The binder, a nanobody, covered a helical stretch and neighbouring loops on a barstar (barnase inhibitor) domain-containing protein from Nocardiaceae. That surface mixed acidic, basic and nonpolar side chains. All the complexes were computer models, and the binding outcomes were predictions drawn from them, not measurements.

Target sequence: MAPTPTFPRGLSLLVADARRTAGIEEDLRALRPVRHVRGRRMPTVAALFDEFAAALQFPYYFGRNKDAFDECLGELADTVGADAVVLVLDADRLLNEQPTELPWFAQAVGATDASLVLQVRPGGADAVVDRFAAVGVHLPRIADPGA

Starting nanobody: QVQLQESGGGLVQAGGSLRLSCAASERIDNFRAMGWFRQGPGKEREFAAAISRNFGLTYYADSVKGRFTISRDNDKNTVYLQMNSLKPDDTAVYYCAAGGANSSTSFRSPSSFDYWGQGTQVTVSS

This is the structural model for those sequences.
């Protein structure tokens, strides 16, 4: 019997194609607050700020800088929910035009108590694992529900 | 008409265990989620646990987390609540609930569930 997947606090990895990802998102939304950000929309830090601000509804006065981003992430439990999940879709595409910014991103989101789930399609997992390992971050892999 | 029937309630000593069952009259994967609520003496009906449709993701109220386990058997159209380390405060009528296609943002509220069982009494004595 396959174990029931859990979504721990902090960073984790979900390897799933588009259909399975949609089913998992539907399941999560049935149980707890969910927001998603799209890795394909975040090739740079500037684009990442815009995508997160829209998806997480950062305040109108969000300053679009790293300190402001950290502050808004720190308020996620109050603004979205203490048990919220942020799903980062196509995380292998994240910061592709600014790869040297990944250490900053990993540190910023790794410090949060929220659940941040890095989703990749099959075939993209090694690249994402390698990128985060290079900055000292281990990504626990979310167990695949039933085969 | 969907029908939900709970069973497995009863009297148990503190520290003991019980397993509740909820049999549904149709496939349980027709619902976005199945869940258990409870209502203690003089209290509002409160959320205890839920399990989702596609992959069986679970969610628990803080007061039962680590002690209760929700599970399902789609072939038997049945949802279970395994209750361990029971406390007198767990004394309540336990209700099985099934959520329809509603896209409500609060799945811990009774209003997010369309179908309800009759309830089964659980009494935990000191």
């Amino acid at each position: 019997m396959a174990p029931t997947p859990t979504f721990p606090r902090g960073l984790s990895l979900l390897v799933a194609d588009a259909r399975r990802t949609a089913g998992i998102e539907e399941d999560l939304r049935a149980l707890r607050p969910v927001r998603h950000v799209r890795g394909r929309r975040m090739p740079t830090v500037a684009a990442l700020f815009d995508e997160f601000a829209a998806a997480l509804q950062f305040p109108y006065y969000f300053g679009r800088n790293k300190d402001a981003f950290d502050e808004c992430l720190g308020e996620l439990a109050d603004t979205v929910g203490a048990d919220a999940v942020v799903l980062v879709l196509d995380a292998d595409r994240l910061l592709n035009e600014q790869p040297t910014e990944l250490p900053w991103f990993a540190q910023a989101v790794g410090a949060t108590d929220a659940s941040l789930v890095l989703q990749v399609r099959p075939g993209g997992a090694d690249a994402v694992v390698d990128r985060f390992a290079a900055v000292g971050v281990h990504l626990p892999r979310i167990a695949d529900p039933g085969a | 008409q969907v029908q939900l029937q709970e069973s497995g309630g009863g009297l148990v000593q503190a520290g003991g265990s019980l397993r509740l069952s909820c049999a549904a009259s149709e496939r349980i994967d027709n619902f976005r989620a199945m869940g258990w609520f409870r209502q203690g003496p003089g209290k509002e009906r409160e959320f205890a646990a839920a399990i989702s449709r596609n992959f069986g993701l679970t969610y628990y109220a803080d007061s039962v987390k680590g002690r209760f386990t929700i599970s399902r058997d789609n072939d038997k159209n049945t949802v279970y609540l395994q209750m361990n380390s029971l406390k007198p405060d767990d004394t309540a009528v336990y209700y099985c609930a099934a959520g329809g296609a509603n896209s409500s943002t609060s799945f811990r509220s009774p209003s997010s569930f369309d179908y309800w069982g009759q309830g089964t009494q659980v009494t935990v004595s000191s």

Numbering runs sequentially along each chain, not by an antibody scheme. Every mutation was made in the binder, starting from the best design so far, called the parent.

## Candidate 1: Arg53→Leu, Phe107→Thr

Arg53 in CDR2 formed a salt bridge with target Glu26, and Phe107 in CDR3 lay against target Arg29, Ala30 and Leu31. With both mutations in place, the binder was predicted to fall far short of the parent. No reliable pose emerged. Losing the charge pair, the aromatic surface or both may have been responsible.

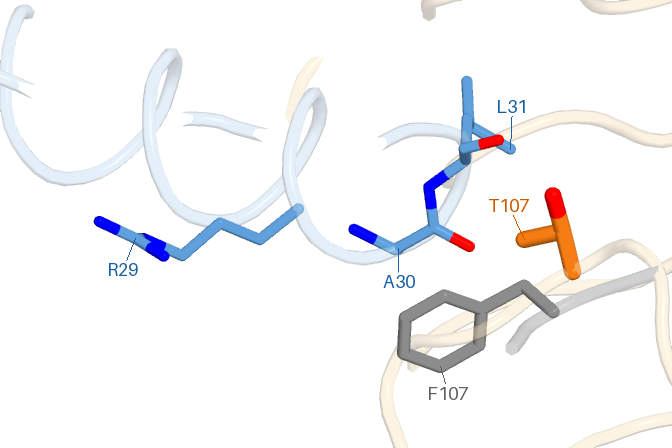
Phe107→Thr overlaid near target Arg29, Ala30 and Leu31, with the old side chain gray, the new one orange and target residues blue. In every panel, a dashed line is a polar contact in that particular model; a bond that most other predictions lack is treated as absent in the text.

## Candidate 2: Phe55→Tyr, Arg108→Gln

Phe55 in CDR2 rested on target Arg20, Gly23, Ile24 and Pro145, its backbone hydrogen-bonded to target Asp27. Arg108 in CDR3 paired with target Asp83. The predicted effect on binding was positive, and this candidate became the parent. Tyr55 kept the same contacts, while Gln108 gave up the salt bridge. A hydroxyl might suit this partly polar patch, but the contacts did not explain the gain.

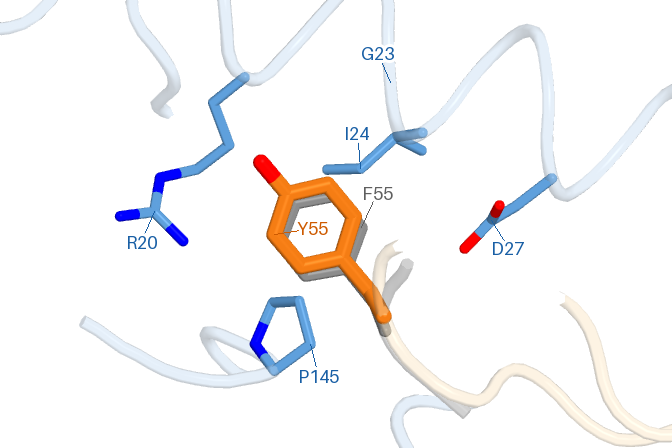
Phe55→Tyr beside target Arg20, Gly23, Ile24, Asp27 and Pro145.

## Candidate 3: Ala50→Asp, Leu57→Arg, Ser103→Gly, Phe107→Pro

Ala50 grazed target Leu31, and Ser103 grazed target Arg29. Leu57 nestled among target Pro5, Phe7, Asp27 and Leu28, while Phe107 now met target Leu31, Arg32 and Pro33. The predicted effect was much weaker binding, with no dependable pose. Placing charges against nonpolar groups is costly, and proline restricts a loop, so several causes were plausible.

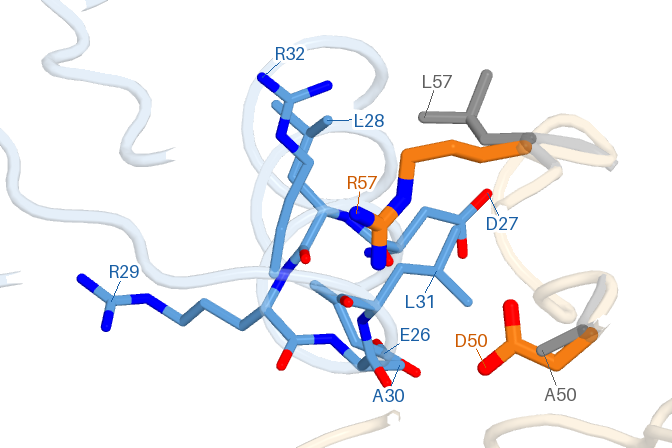
Leu57→Arg and Ala50→Asp overlaid near target Asp27, Leu28 and Leu31.

## Candidate 4: Ser52→His, Phe107→Glu

Ser52 in CDR2 hydrogen-bonded to target Asp27 and touched target Leu31. Phe107 covered target Leu31, Arg32 and Pro33. This variant was predicted to bind far more loosely, and its placement was uncertain. Histidine may have crowded the helix, and glutamate would have replaced a nonpolar ring with a charge.

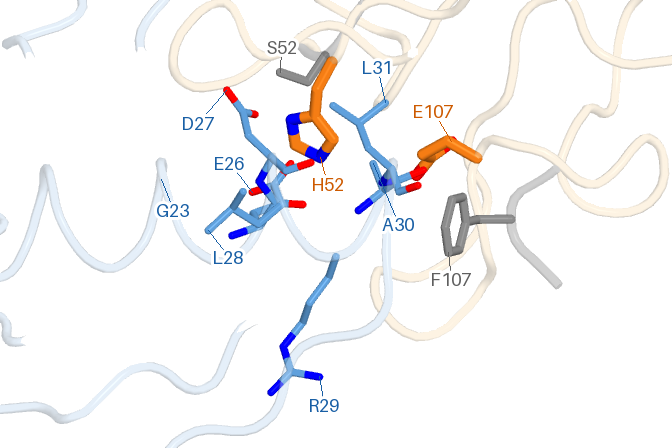
Phe107→Glu and Ser52→His overlaid near target Asp27, Ala30 and Leu31.

## Candidate 5: Ser52→Gln, Ser103→Trp

Ser52 sat against target Asp27 and Leu31, whereas Ser103 only brushed target Arg29. Together, the mutations greatly hindered predicted binding. The model found no convincing pose. Glutamine can still hydrogen-bond, so added bulk at either position was a plausible cause.

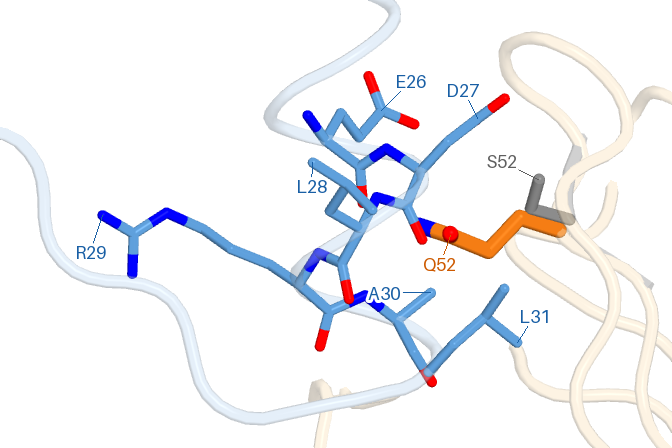
Ser52→Gln overlaid near target Asp27 and Leu31.

## Candidate 6: Arg53→Gln, Leu57→Asn

Arg53 paired with target Glu26, and Leu57 contacted target Pro5, Phe7, Asp27 and Leu28. With these mutations, the binder was predicted to underperform the parent badly. Its position could not be established. Glutamine cannot form a salt bridge, and asparagine, though close to leucine in size, probably suited the mostly nonpolar patch poorly.

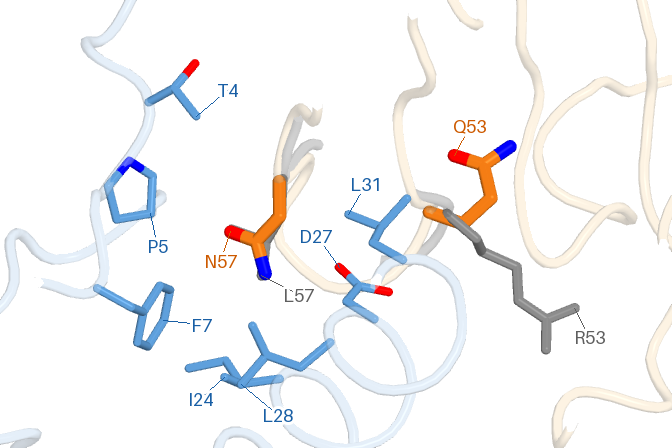
Leu57→Asn and Arg53→Gln overlaid near target Pro5, Phe7, Asp27 and Leu28.

## Candidate 7: Arg53→Ile, Ser103→Asn

Arg53 supplied the salt bridge to target Glu26, and Ser103 lightly touched target Arg29. The computed effect on binding was strongly negative. Neither new residue held a lasting contact, and the binder shifted. Its own Arg32, in CDR1, paired with target Glu26 and Asp27, but binder Asn54 lost its hydrogen bonds to target Gly23 and Glu26, and Ser52 left target Leu31. This suggested that Arg53 had helped hold CDR2 in register.

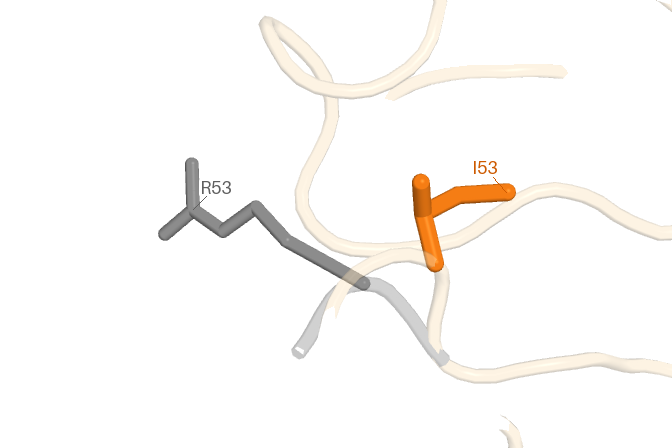
Arg53→Ile, with the old binder laid onto the new pose and no target residue near enough to draw.

## Candidate 8: Asn54→Phe, Leu57→Arg

Asn54 hydrogen-bonded to target Glu26, Asp27 and the backbone of Gly23. Leu57 lay on the patch around target Phe7 and Leu28. Binding was predicted to become much weaker, and no trustworthy pose was found. Phenylalanine could not reproduce the amide's hydrogen bonds, and arginine probably brought charge into nonpolar surroundings.

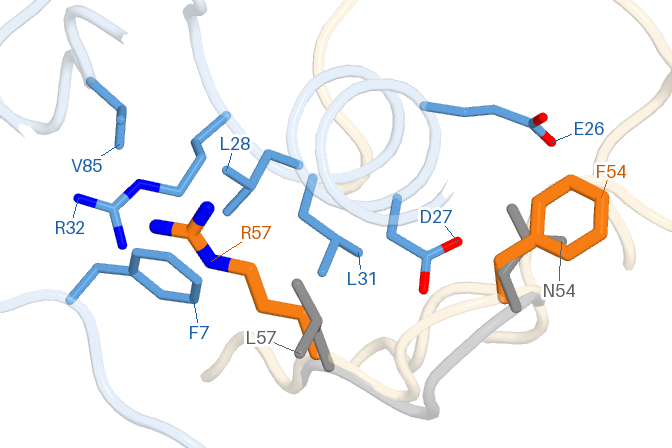
Leu57→Arg and Asn54→Phe overlaid near target Phe7, Glu26, Asp27 and Leu28.

## Candidate 9: Ser106→Leu, Phe113→Leu

Neither of these CDR3 residues had a persistent target contact. The variant was predicted to bind more tightly and became the parent. Leu106 settled against target Leu31, Arg32 and Pro33, while Leu113 made no steady contact. Binder Phe107 left target Leu31 and Arg32 but gained a backbone-to-backbone hydrogen bond with target Ala30. The new packing and that bond probably helped, although an indirect contribution from Leu113 remained possible.

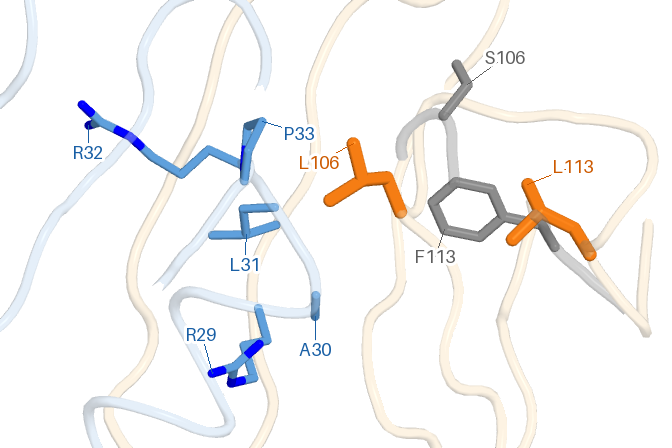
Ser106→Leu and Phe113→Leu, with the old binder laid onto the new pose near target Leu31, Arg32 and Pro33.

## Candidate 10: Ser52→Asn, Tyr59→Phe

Ser52 hydrogen-bonded to target Asp27. Tyr59 in CDR2 leaned on target Leu31, Arg32 and Asp83, hydrogen-bonding to the last. This pair of mutations severely hindered predicted binding and left the pose unresolved. Phenylalanine lacked the hydroxyl that presumably bonded to target Asp83, and asparagine may have been too large for position 52.

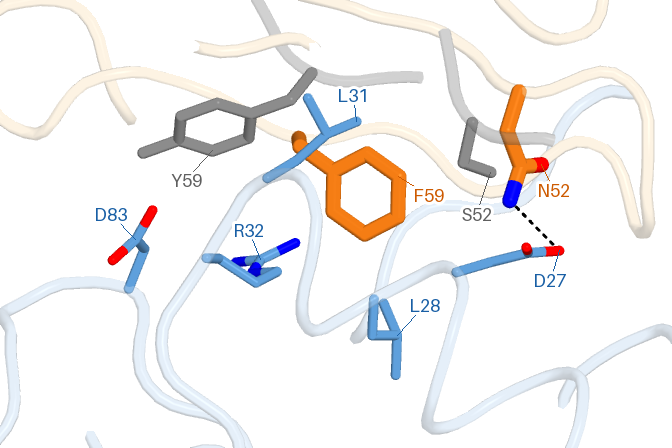
Tyr59→Phe and Ser52→Asn near target Asp27, Leu31, Arg32 and Asp83.

## Candidate 11: Ala33→Thr, Leu106→Tyr

Binder Ala33 in CDR1 skimmed target Ala30, and Leu106 covered target Leu31, Arg32 and Pro33. With both replaced, the binder was predicted to underperform the parent. Thr33 pressed on target Ala30, and Tyr106 added that residue to leucine's contacts. The contacts did not explain the decline, but they showed that touching more of the target need not help.

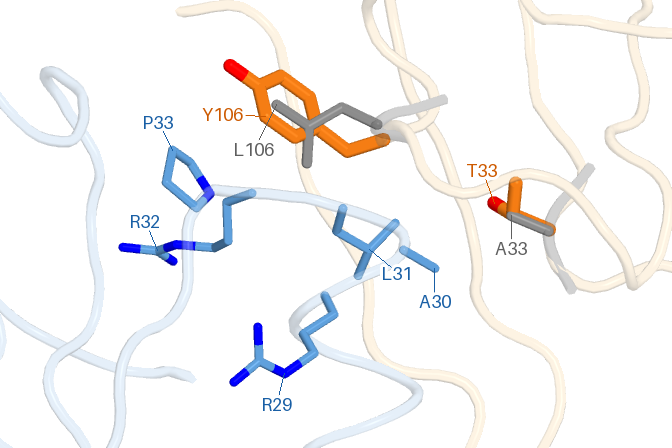
Leu106→Tyr and Ala33→Thr beside target Ala30, Leu31, Arg32 and Pro33.

## Candidate 12: Ser52→Ile, Leu106→Phe

Ser52 touched target Asp27 and Leu31, and Leu106 touched target Leu31, Arg32 and Pro33. The modelled effect on binding was strongly negative, with no credible pose. Since the similar Tyr106 had allowed a pose, suspicion fell mainly on crowding by the branched Ile52.

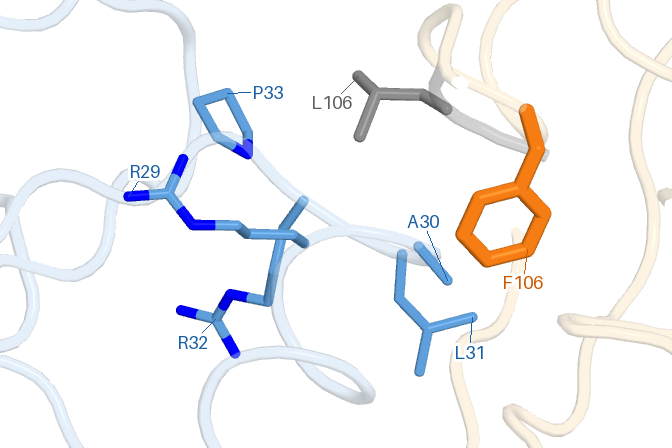
Leu106→Phe overlaid near target Leu31, Arg32 and Pro33.

## Candidate 13: Leu57→Asn, Tyr59→Phe

Leu57 met the patch around target Phe7 and Leu28, while Tyr59 hydrogen-bonded to target Asp83. The predicted result was far weaker binding, and the model could not place the binder with confidence. Nonpolar packing and a hydrogen bond were probably both sacrificed, though neither mutation was ever tested alone.

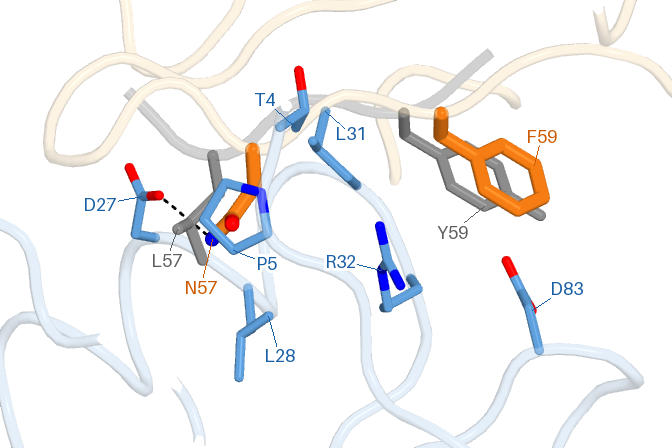
Leu57→Asn and Tyr59→Phe near target Pro5, Leu28, Leu31 and Asp83.

## Candidate 14: Ser52→Ala, Thr105→Gly, Gln108→Arg, Ser112→Asn

Ser52 hydrogen-bonded to target Asp27. In CDR3, Thr105 brushed target Ala30, Gln108 brushed target Leu31, and Ser112 had no stable contact. This candidate was predicted to bind more tightly and became the parent.

Ala52 lost the hydrogen bond but stayed against target Asp27 and Leu31, and the backbone of binder Gly56 gained a bond to that aspartate. Arg108 restored the salt bridge with target Asp83. Gly105 grazed target Arg29 and Ala30, and Asn112 made no lasting contact. No single mutation could be credited, but small size appeared to matter more than a hydroxyl at position 52.

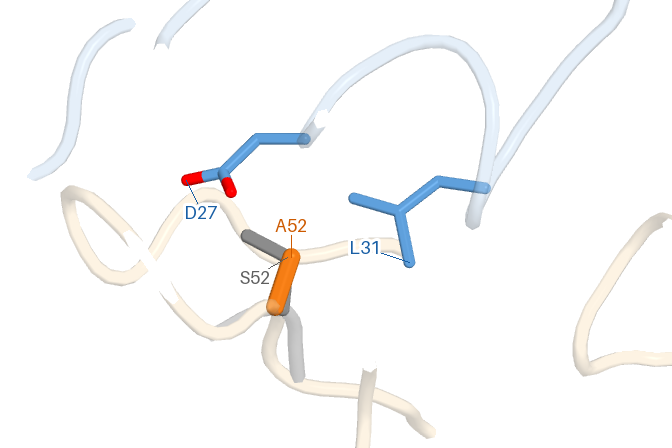
Ser52→Ala beside target Asp27 and Leu31.

## Candidate 15: Tyr55→Phe, Leu106→Arg

Tyr55 rested on target Arg20, Gly23, Ile24 and Pro145, and Leu106 now touched target Arg32 and Pro33. These mutations hindered predicted binding. Phe55 kept tyrosine's contacts, Arg106 additionally reached target Ala30 and Leu31, and binder Arg108 gained a hydrogen bond to the backbone of target Leu31. A positive charge beside target Arg32 may have been unfavorable, or the missing hydroxyl may have mattered.

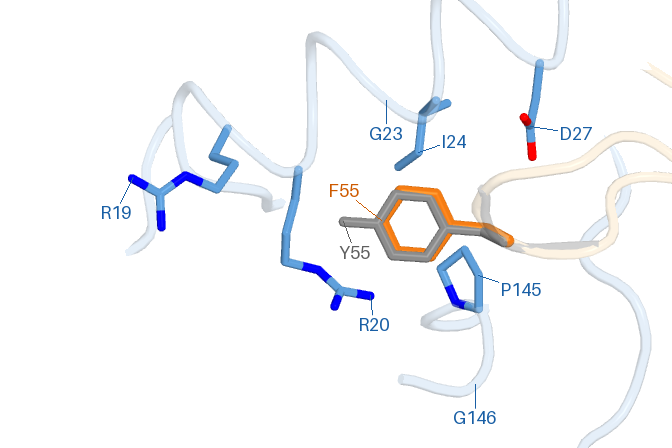
Tyr55→Phe beside target Arg20, Gly23, Ile24, Asp27 and Pro145.

## What the predictions favored

Candidate 14 was the best design, with a confidently modelled interface and far better predicted binding than the start. It carried Ser52→Ala, Phe55→Tyr, Thr105→Gly, Ser106→Leu, Ser112→Asn and Phe113→Leu, with position 108 back to arginine.

Final nanobody: QVQLQESGGGLVQAGGSLRLSCAASERIDNFRAMGWFRQGPGKEREFAAAIARNYGLTYYADSVKGRFTISRDNDKNTVYLQMNSLKPDDTAVYYCAAGGANSSGLFRSPSNLDYWGQGTQVTVSS

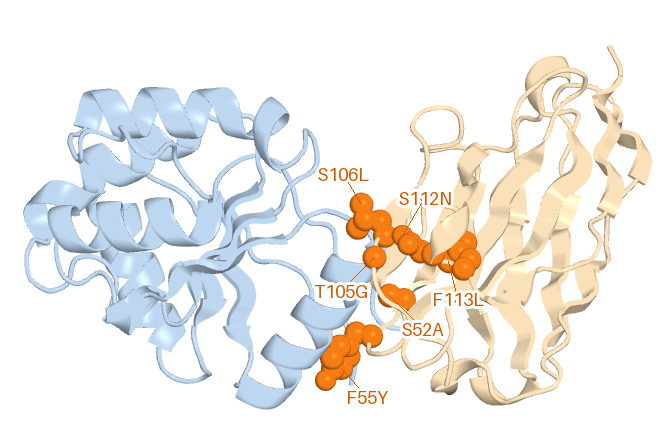
The final complex, with the target pale blue, the binder pale orange and side chains that differ from the start as orange spheres.

Because mutations always came in groups, the preferences at single positions were inferences. CDR2 carried most of the interface. The predictions favored a small residue at 52, arginine at 53 for target Glu26, and asparagine at 54 to hydrogen-bond along the helix. They also favored tyrosine at 55 over target Gly23 and Ile24, leucine at 57 against target Phe7 and Leu28, and tyrosine at 59 to reach target Asp83.

In CDR3, they favored leucine at 106 against target Arg32 and Pro33, with phenylalanine retained at 107. Arginine at 108 paired with target Asp83 in the best design, although an earlier gain had come without it.

The changes to avoid, on these predictions, were enlarging residue 52, removing the charge at 53, stripping the polar groups from 54 or 59, making 57 polar or charged, and putting a ring or a positive charge at 106.